Client: The target is an MTH865-like family protein from Methanobacterium: MGIDEELHDRIVNALKGADFPINNYNKLMESFPHGRGGVCRAPGFEITVEDAITSLVEEDFPFNNAEDVAHVVIKRIRRGGIM

My starting nanobody, numbered sequentially along the chain, is: EVQLVESGGGLVQPGGSLRLSCAASGRTSSISAMAWFRQAPGQEREFVAGITFPIRVKLYADSVRGRFTNSRDNSKNTLYLQMNSLRAEDTAVYYCAATTRRIDPFDIGEEDFDYWGQGTLVTVSS

Predicted starting complex, target first:
């Protein structure tokens, strides 16, 4: 399993109890178990929730499920590292 | 141009700790990633730990995960590697590296890095 697939699964699990749809940055940040101060981890890979959410743009919202959040966050992380 | 100077290497016993520093100078605002690599005698240079910018992803090789931690001071020009629970196999010359090219944080390697320090020796021996 690649690091991106592992991170995807960790984000989905972190948000499994969240109240969807999620319409804005603040609601998304608060939906993570430790809020703004939390860390998204996969083996050998860390990003703070704040950094991950800050990479999103208004056009990414709303999110209707945790899988969509994970997909877009990973896409933005790649764009920040590639672009 | 970017210049990198490592420090903090030394002799330490197994189970001990060491903190390496990498001071960056020059065009540091263009740095998109910094990393630590290491090379033991007779081995290929291997990735140890890294961090990207401006989205700060922290990356660790499996061999050091849970024992080593990257961090950065407020100046953003110095990268630290805190090495805990050191083992004999951690003995190596540790190199700081930096790049100004865009990189894929999910697929980071030696070839992504254009700027290298001269290295600092870490010896873990009983």
């Amino acid at each position: 399993m690649g690091i991106d697939e592992e991170l995807h699964d960790r984000i989905v699990n972190a948000l499994k109890g969240a109240d969807f749809p999620i319409n804005n940055y603040n609601k998304l940040m608060e939906s993570f178990p430790h809020g703004r101060g939390g860390v998204c981890r996969a083996p050998g890979f860390e990003i703070t929730v704040e950094d991950a959410i800050t990479s999103l743009v208004e056009e990414d919202f709303p999110f209707n499920n945790a899988e969509d959040v994970a997909h877009v966050v990973i896409k933005r992380i790649r764009r920040g590292g590639i672009m | 141009e970017v210049q990198l100077v490592e420090s903090g290497g030394g002799l330490v016993q197994p189970g001990g700790s060491l903190r390496l520093s990498c001071a960056a100078s020059g065009r540091t605002s263009s740095i998109s990633a910094m990393a630590w690599f290491r090379q033991a005698p007779g081995q290929e240079r291997e990735f140890v730990a890294g961090i990207t910018f401006p989205i700060r992803v922290k990356l660790y090789a499996d061999s050091v995960r849970g024992r080593f931690t990257n961090s950065r001071d407020n100046s953003k020009n110095t990268l630290y590697l805190q090495m805990n629970s050191l083992r004999a196999e951690d003995t190596a010359v540790y190199y700081c590296a930096a790049t100004t090219r865009r990189i894929d944080p999910f697929d980071i390697g030696e070839e992504d890095f254009d700027y290298w320090g001269q290295g600092t020796l870490v010896t873990v021996s009983s």

Consultant: All structures and changes in binding here are computed, not measured in a lab.

Client: What does R56D/L59T do?

Consultant: The modelled interface deteriorates sharply, leaving no reliable pose. In the parent sequence, CDR2's R56 forms a salt bridge with the target's D51, and L59 rests on its F45. Aspartate could repel D51 and threonine offers less hydrophobic surface, but either edit may be responsible.

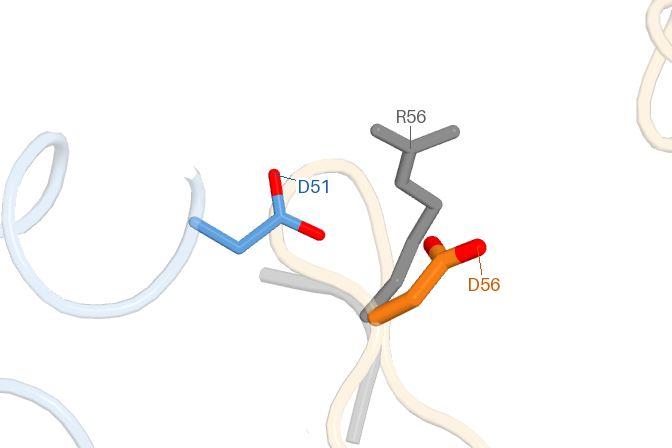
R56D beside the target's D51, with the old side chain gray, the new one orange and target residues blue. Here and below, any dashes link polar atoms that lie close in one sampled model; the text follows the consensus of the predictions, so the two can differ.

Client: And V57L/R102V/D104W?

Consultant: This mutant is far less likely to bind, by the model, and cannot be placed with confidence. Originally V57 touches the target's F45, while in CDR3, R102 meets its M83 and D104 pairs with its R78. Tryptophan cannot keep that salt bridge, though the effects of these edits are inseparable.

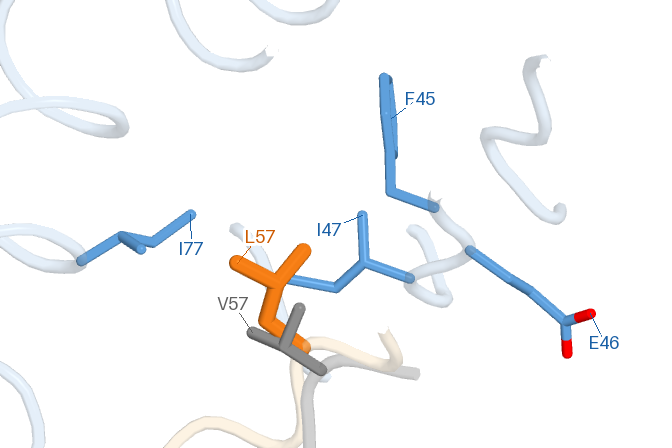
V57L with the target's F45, E46, I47 and I77.

Client: How about I103Y in CDR3?

Consultant: It is expected to reduce affinity. Isoleucine only grazes the target's I82, and tyrosine only grazes its R78. The binder's K58 and P105 even gain contact with the target's E46 and R78, respectively, so the contacts don't explain the decline.

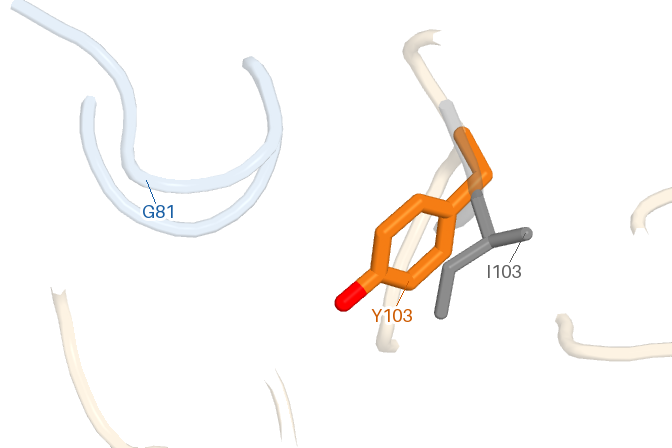
I103Y near the target's G81.

Client: What happens with I55P in CDR2?

Consultant: The modelled interface improves. Isoleucine lies against the target's S55 and I77; proline keeps I77 and trades S55 for I47 and G80, while the binder's R56 slips away from the target's D51. The compact ring may suit this largely nonpolar patch, or steady the loop. This becomes the parent sequence.

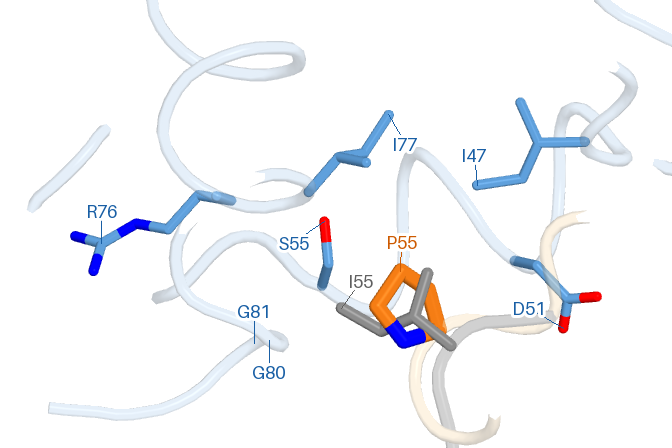
I55P among target residues including I47, S55, I77 and G80.

Client: What about F106H?

Consultant: Predicted binding is much weaker, with no dependable pose. CDR3's F106 sits in a pocket formed by the target's I3, D4, L7, F45, I74, I77 and R78. Histidine is smaller and more polar, so it probably fills this mostly hydrophobic space poorly.

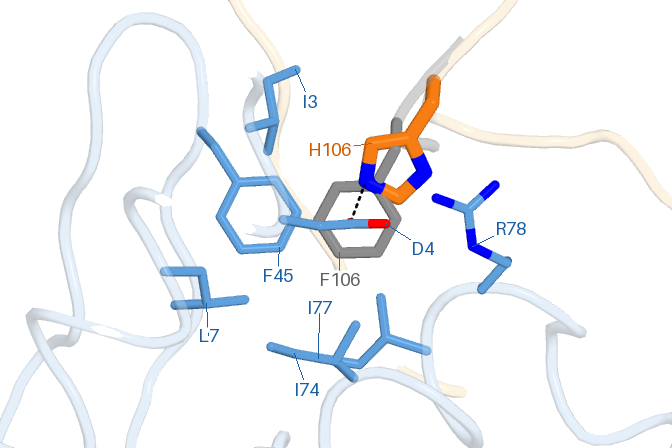
F106H amid the target's I3, D4, L7, F45, I74, I77 and R78.

Client: And L59F?

Consultant: A large loss of affinity is expected, and the model finds no convincing placement. Leucine leans on the target's F45. Phenylalanine is also hydrophobic, so its size or flat shape may be the difficulty.

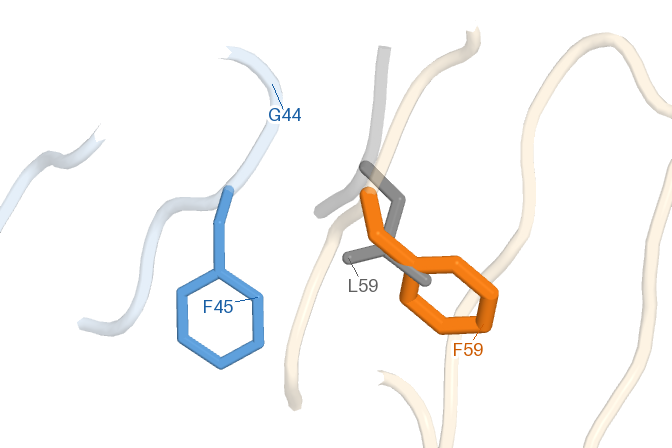
L59F beside the target's G44 and F45.

Client: How does D104E fare?

Consultant: The mutant is far less likely to bind, by the model, and its pose is uncertain. D104 lies against the target's R78 and forms a salt bridge with it. Glutamate keeps the charge but is longer, suggesting that precise reach matters here.

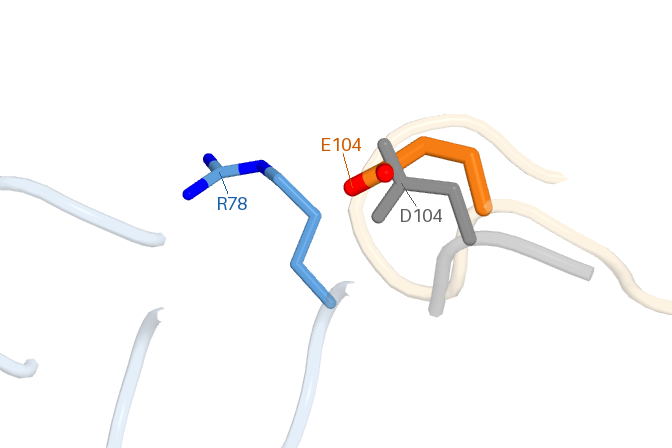
D104E next to the target's R78.

Client: What comes of P55L/R56N/G109S?

Consultant: It is predicted to bind more tightly. Leucine keeps proline's contacts with the target's I77 and G80, exchanging I47 for S55 and G81. Where R56 only brushed the target, the shorter N56 hydrogen bonds to its D51. The binder's P105 also gains the target's R78, while position 109 has no steady contact before or after. The CDR2 changes are plausible contributors, but none is isolated. All three edits enter the parent sequence.

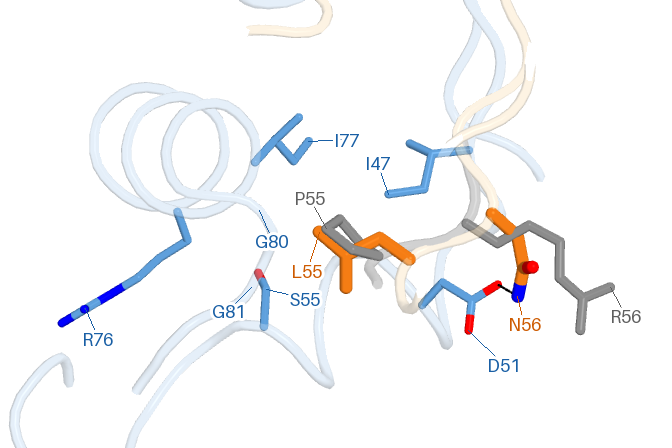
P55L and R56N with target residues including D51, S55, I77, G80 and G81.

Client: And L55Y/K58R/L59P?

Consultant: The modelled interface deteriorates badly. Y55 keeps leucine's contacts and adds the target's T54. R58 retains lysine's backbone hydrogen bond to the target's E46 and also leans on that residue. The binder's V57 gains the target's I77, and Y60 a hydrogen bond to E46. However, P59 scarcely reaches the target's F45, which V57 and F106 also lose. Uncovering that ring may outweigh the gains, though no single edit can be blamed.

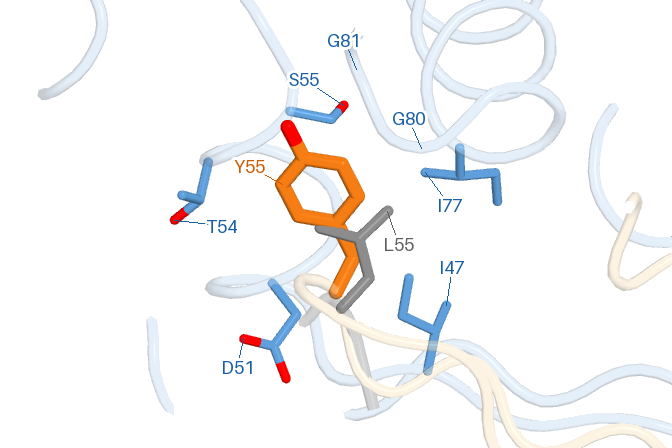
L55Y with target residues including T54, S55, I77, G80 and G81.

Client: What does P105K do?

Consultant: It is expected to reduce affinity greatly. CDR3's proline sits against the target's I77 and R78, whereas lysine merely skims its I3. The pose shifts: the binder's N56, K58 and L59 gain contacts, but L55 loses the target's S55, G80 and G81. A flexible, positive side chain probably replaces a rigid ring poorly so near R78.

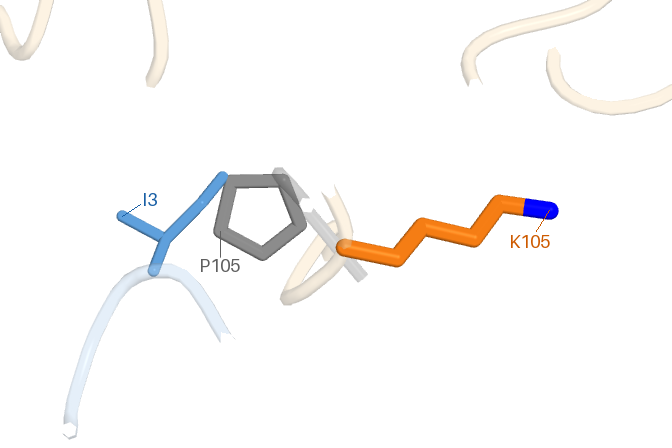
P105K near the target's I3, with the old binder laid onto the new pose.

Client: How about N56Y/L59Y?

Consultant: By the model, binding becomes far less likely, and no trustworthy pose emerges. Bulky rings replace both N56, which hydrogen bonds to the target's D51, and L59, which touches its F45. The result fits the earlier L59F mutant, but Y56 may contribute too.

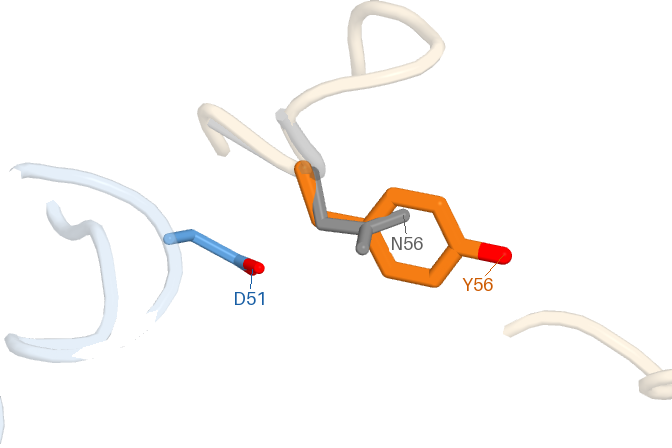
N56Y beside the target's D51.

Client: And F106Y?

Consultant: This mutant is predicted to bind more weakly. Tyrosine keeps most of phenylalanine's contacts and hydrogen bonds to the backbone of the target's I74, but loses its L7. The binder's R102 also lies close to the target's like-charged R79. The new bond may not repay the cost of putting a hydroxyl in a greasy pocket.

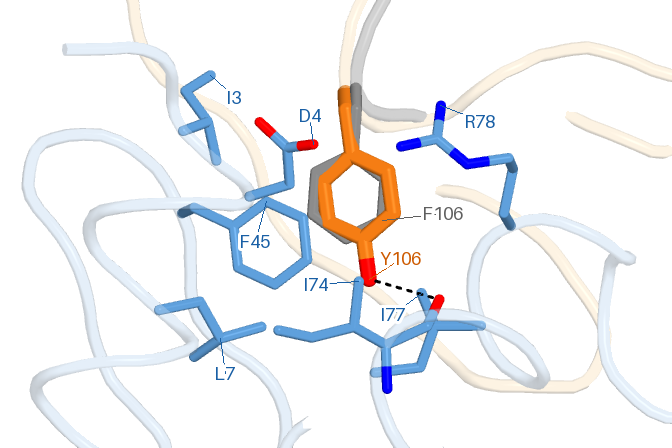
F106Y among the target's I3, D4, L7, F45, I74, I77 and R78.

Client: What about L55T/P105M?

Consultant: The modelled interface deteriorates severely, with no credible pose. Threonine offers less nonpolar surface than leucine to the target's S55, I77, G80 and G81, and methionine lacks the rigid ring that proline sets against I77 and R78. Either could matter.

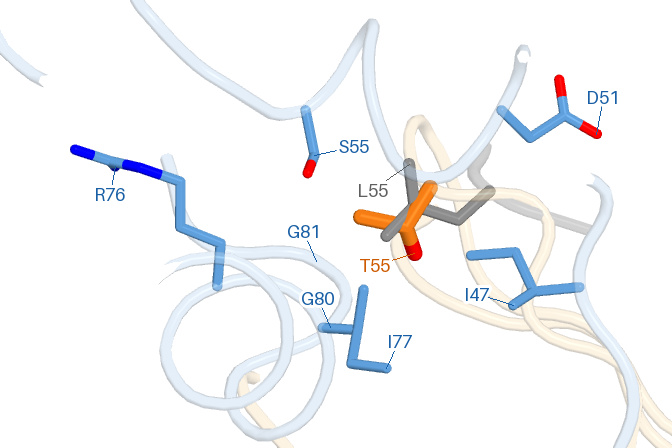
L55T with target residues including S55, I77, G80 and G81.

Client: How does N56R/K58V/F106K do?

Consultant: Expected affinity falls steeply, and the binder's position is unresolved. In the parent sequence, N56 hydrogen bonds to the target's D51, and K58 to its E46 through the backbone. Arginine at 56 was tolerated earlier, and valine could in principle keep a backbone bond. A charged lysine in F106's hydrophobic pocket is my main suspect, though it isn't tested alone.

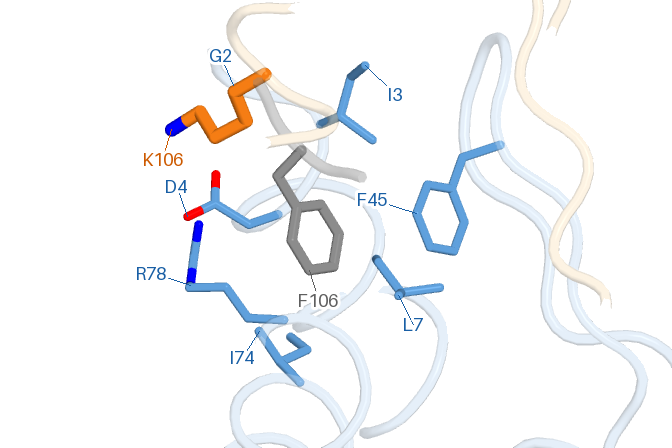
F106K near target residues including I3, L7, F45 and I74, with the mutant laid onto the earlier design's pose.

Client: And P105Y?

Consultant: It is predicted to bind far more weakly and lacks a reliable pose. Tyrosine may be too large for proline's place against the target's I77 and R78. Taken with P105K, this suggests that proline's compact shape or its restraint on the loop matters.

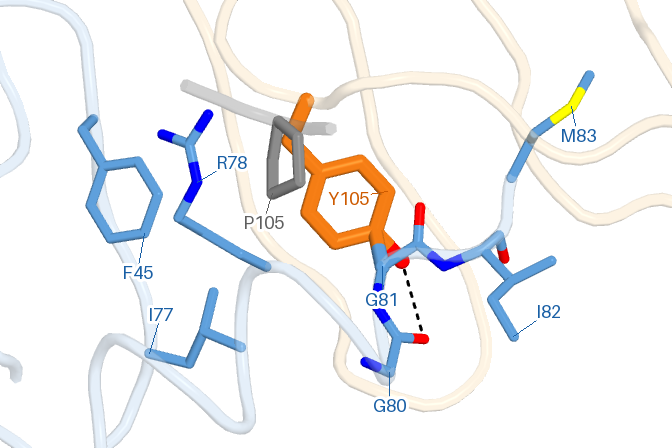
P105Y with target residues including F45, I77 and R78.

Client: What happens with R102Y/I108V?

Consultant: The pair is expected to enhance affinity. R102 lies against the target's R79, whereas Y102 hydrogen bonds to the backbone of its R78. CDR3's position 108 has no steady contact either way, and the binder's Y60 loses its packing against the target's G44. Swapping a positive charge for a hydrogen bond beside these arginines plausibly helps, but I108V could contribute. Both edits are kept.

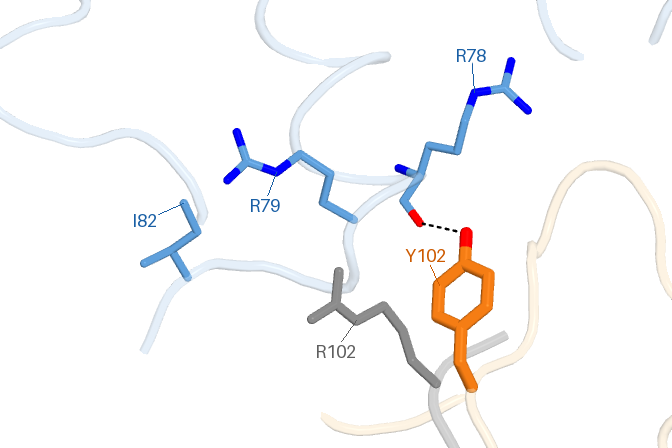
R102Y with the target's R78, R79 and I82.

Client: Which design is best overall?

Consultant: That last mutant, which differs from the start by I55L/R56N/R102Y/I108V/G109S. Its modelled interface is confident and greatly improved. Its sequence is: EVQLVESGGGLVQPGGSLRLSCAASGRTSSISAMAWFRQAPGQEREFVAGITFPLNVKLYADSVRGRFTNSRDNSKNTLYLQMNSLRAEDTAVYYCAATTRYIDPFDVSEEDFDYWGQGTLVTVSS

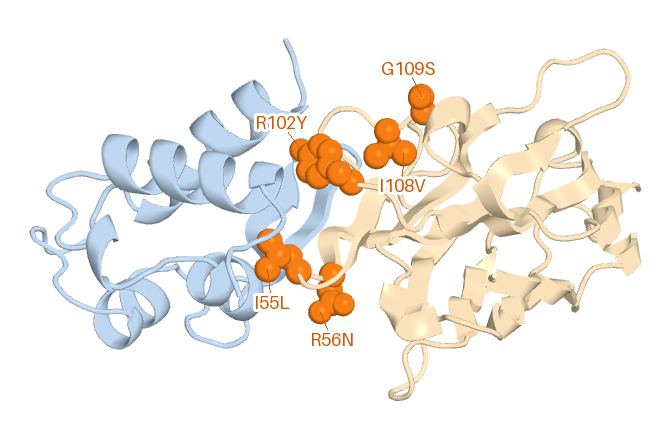
The final complex, with the target pale blue, the binder pale orange and side chains that differ from the start as orange spheres.

Client: So what does this target want from a binder?

Consultant: The predictions favor closely fitted hydrophobic side chains bordered by well-placed polar bonds. In CDR3, that means phenylalanine at 106 in the pocket, proline at 105 against the target's I77 and R78, and aspartate at 104 pairing with R78. A neutral hydrogen bond donor at 102 appears to suit the arginine-rich edge.

In CDR2, they favor a nonpolar residue such as leucine or proline at 55, with valine at 57 and leucine at 59 covering the target's F45. Asparagine at 56 suits its D51, although that edit's own effect is unknown. The binder's K58 and framework Y60 make backbone bonds to the target's E46 and G44, and framework R65 rests on its P43 and G44.

The changes to avoid, by these predictions, are polar or charged groups at 106, aromatic rings at 59, replacing P105, lengthening D104, and tyrosine at 103. Extra contacts alone do not ensure a better modelled interface.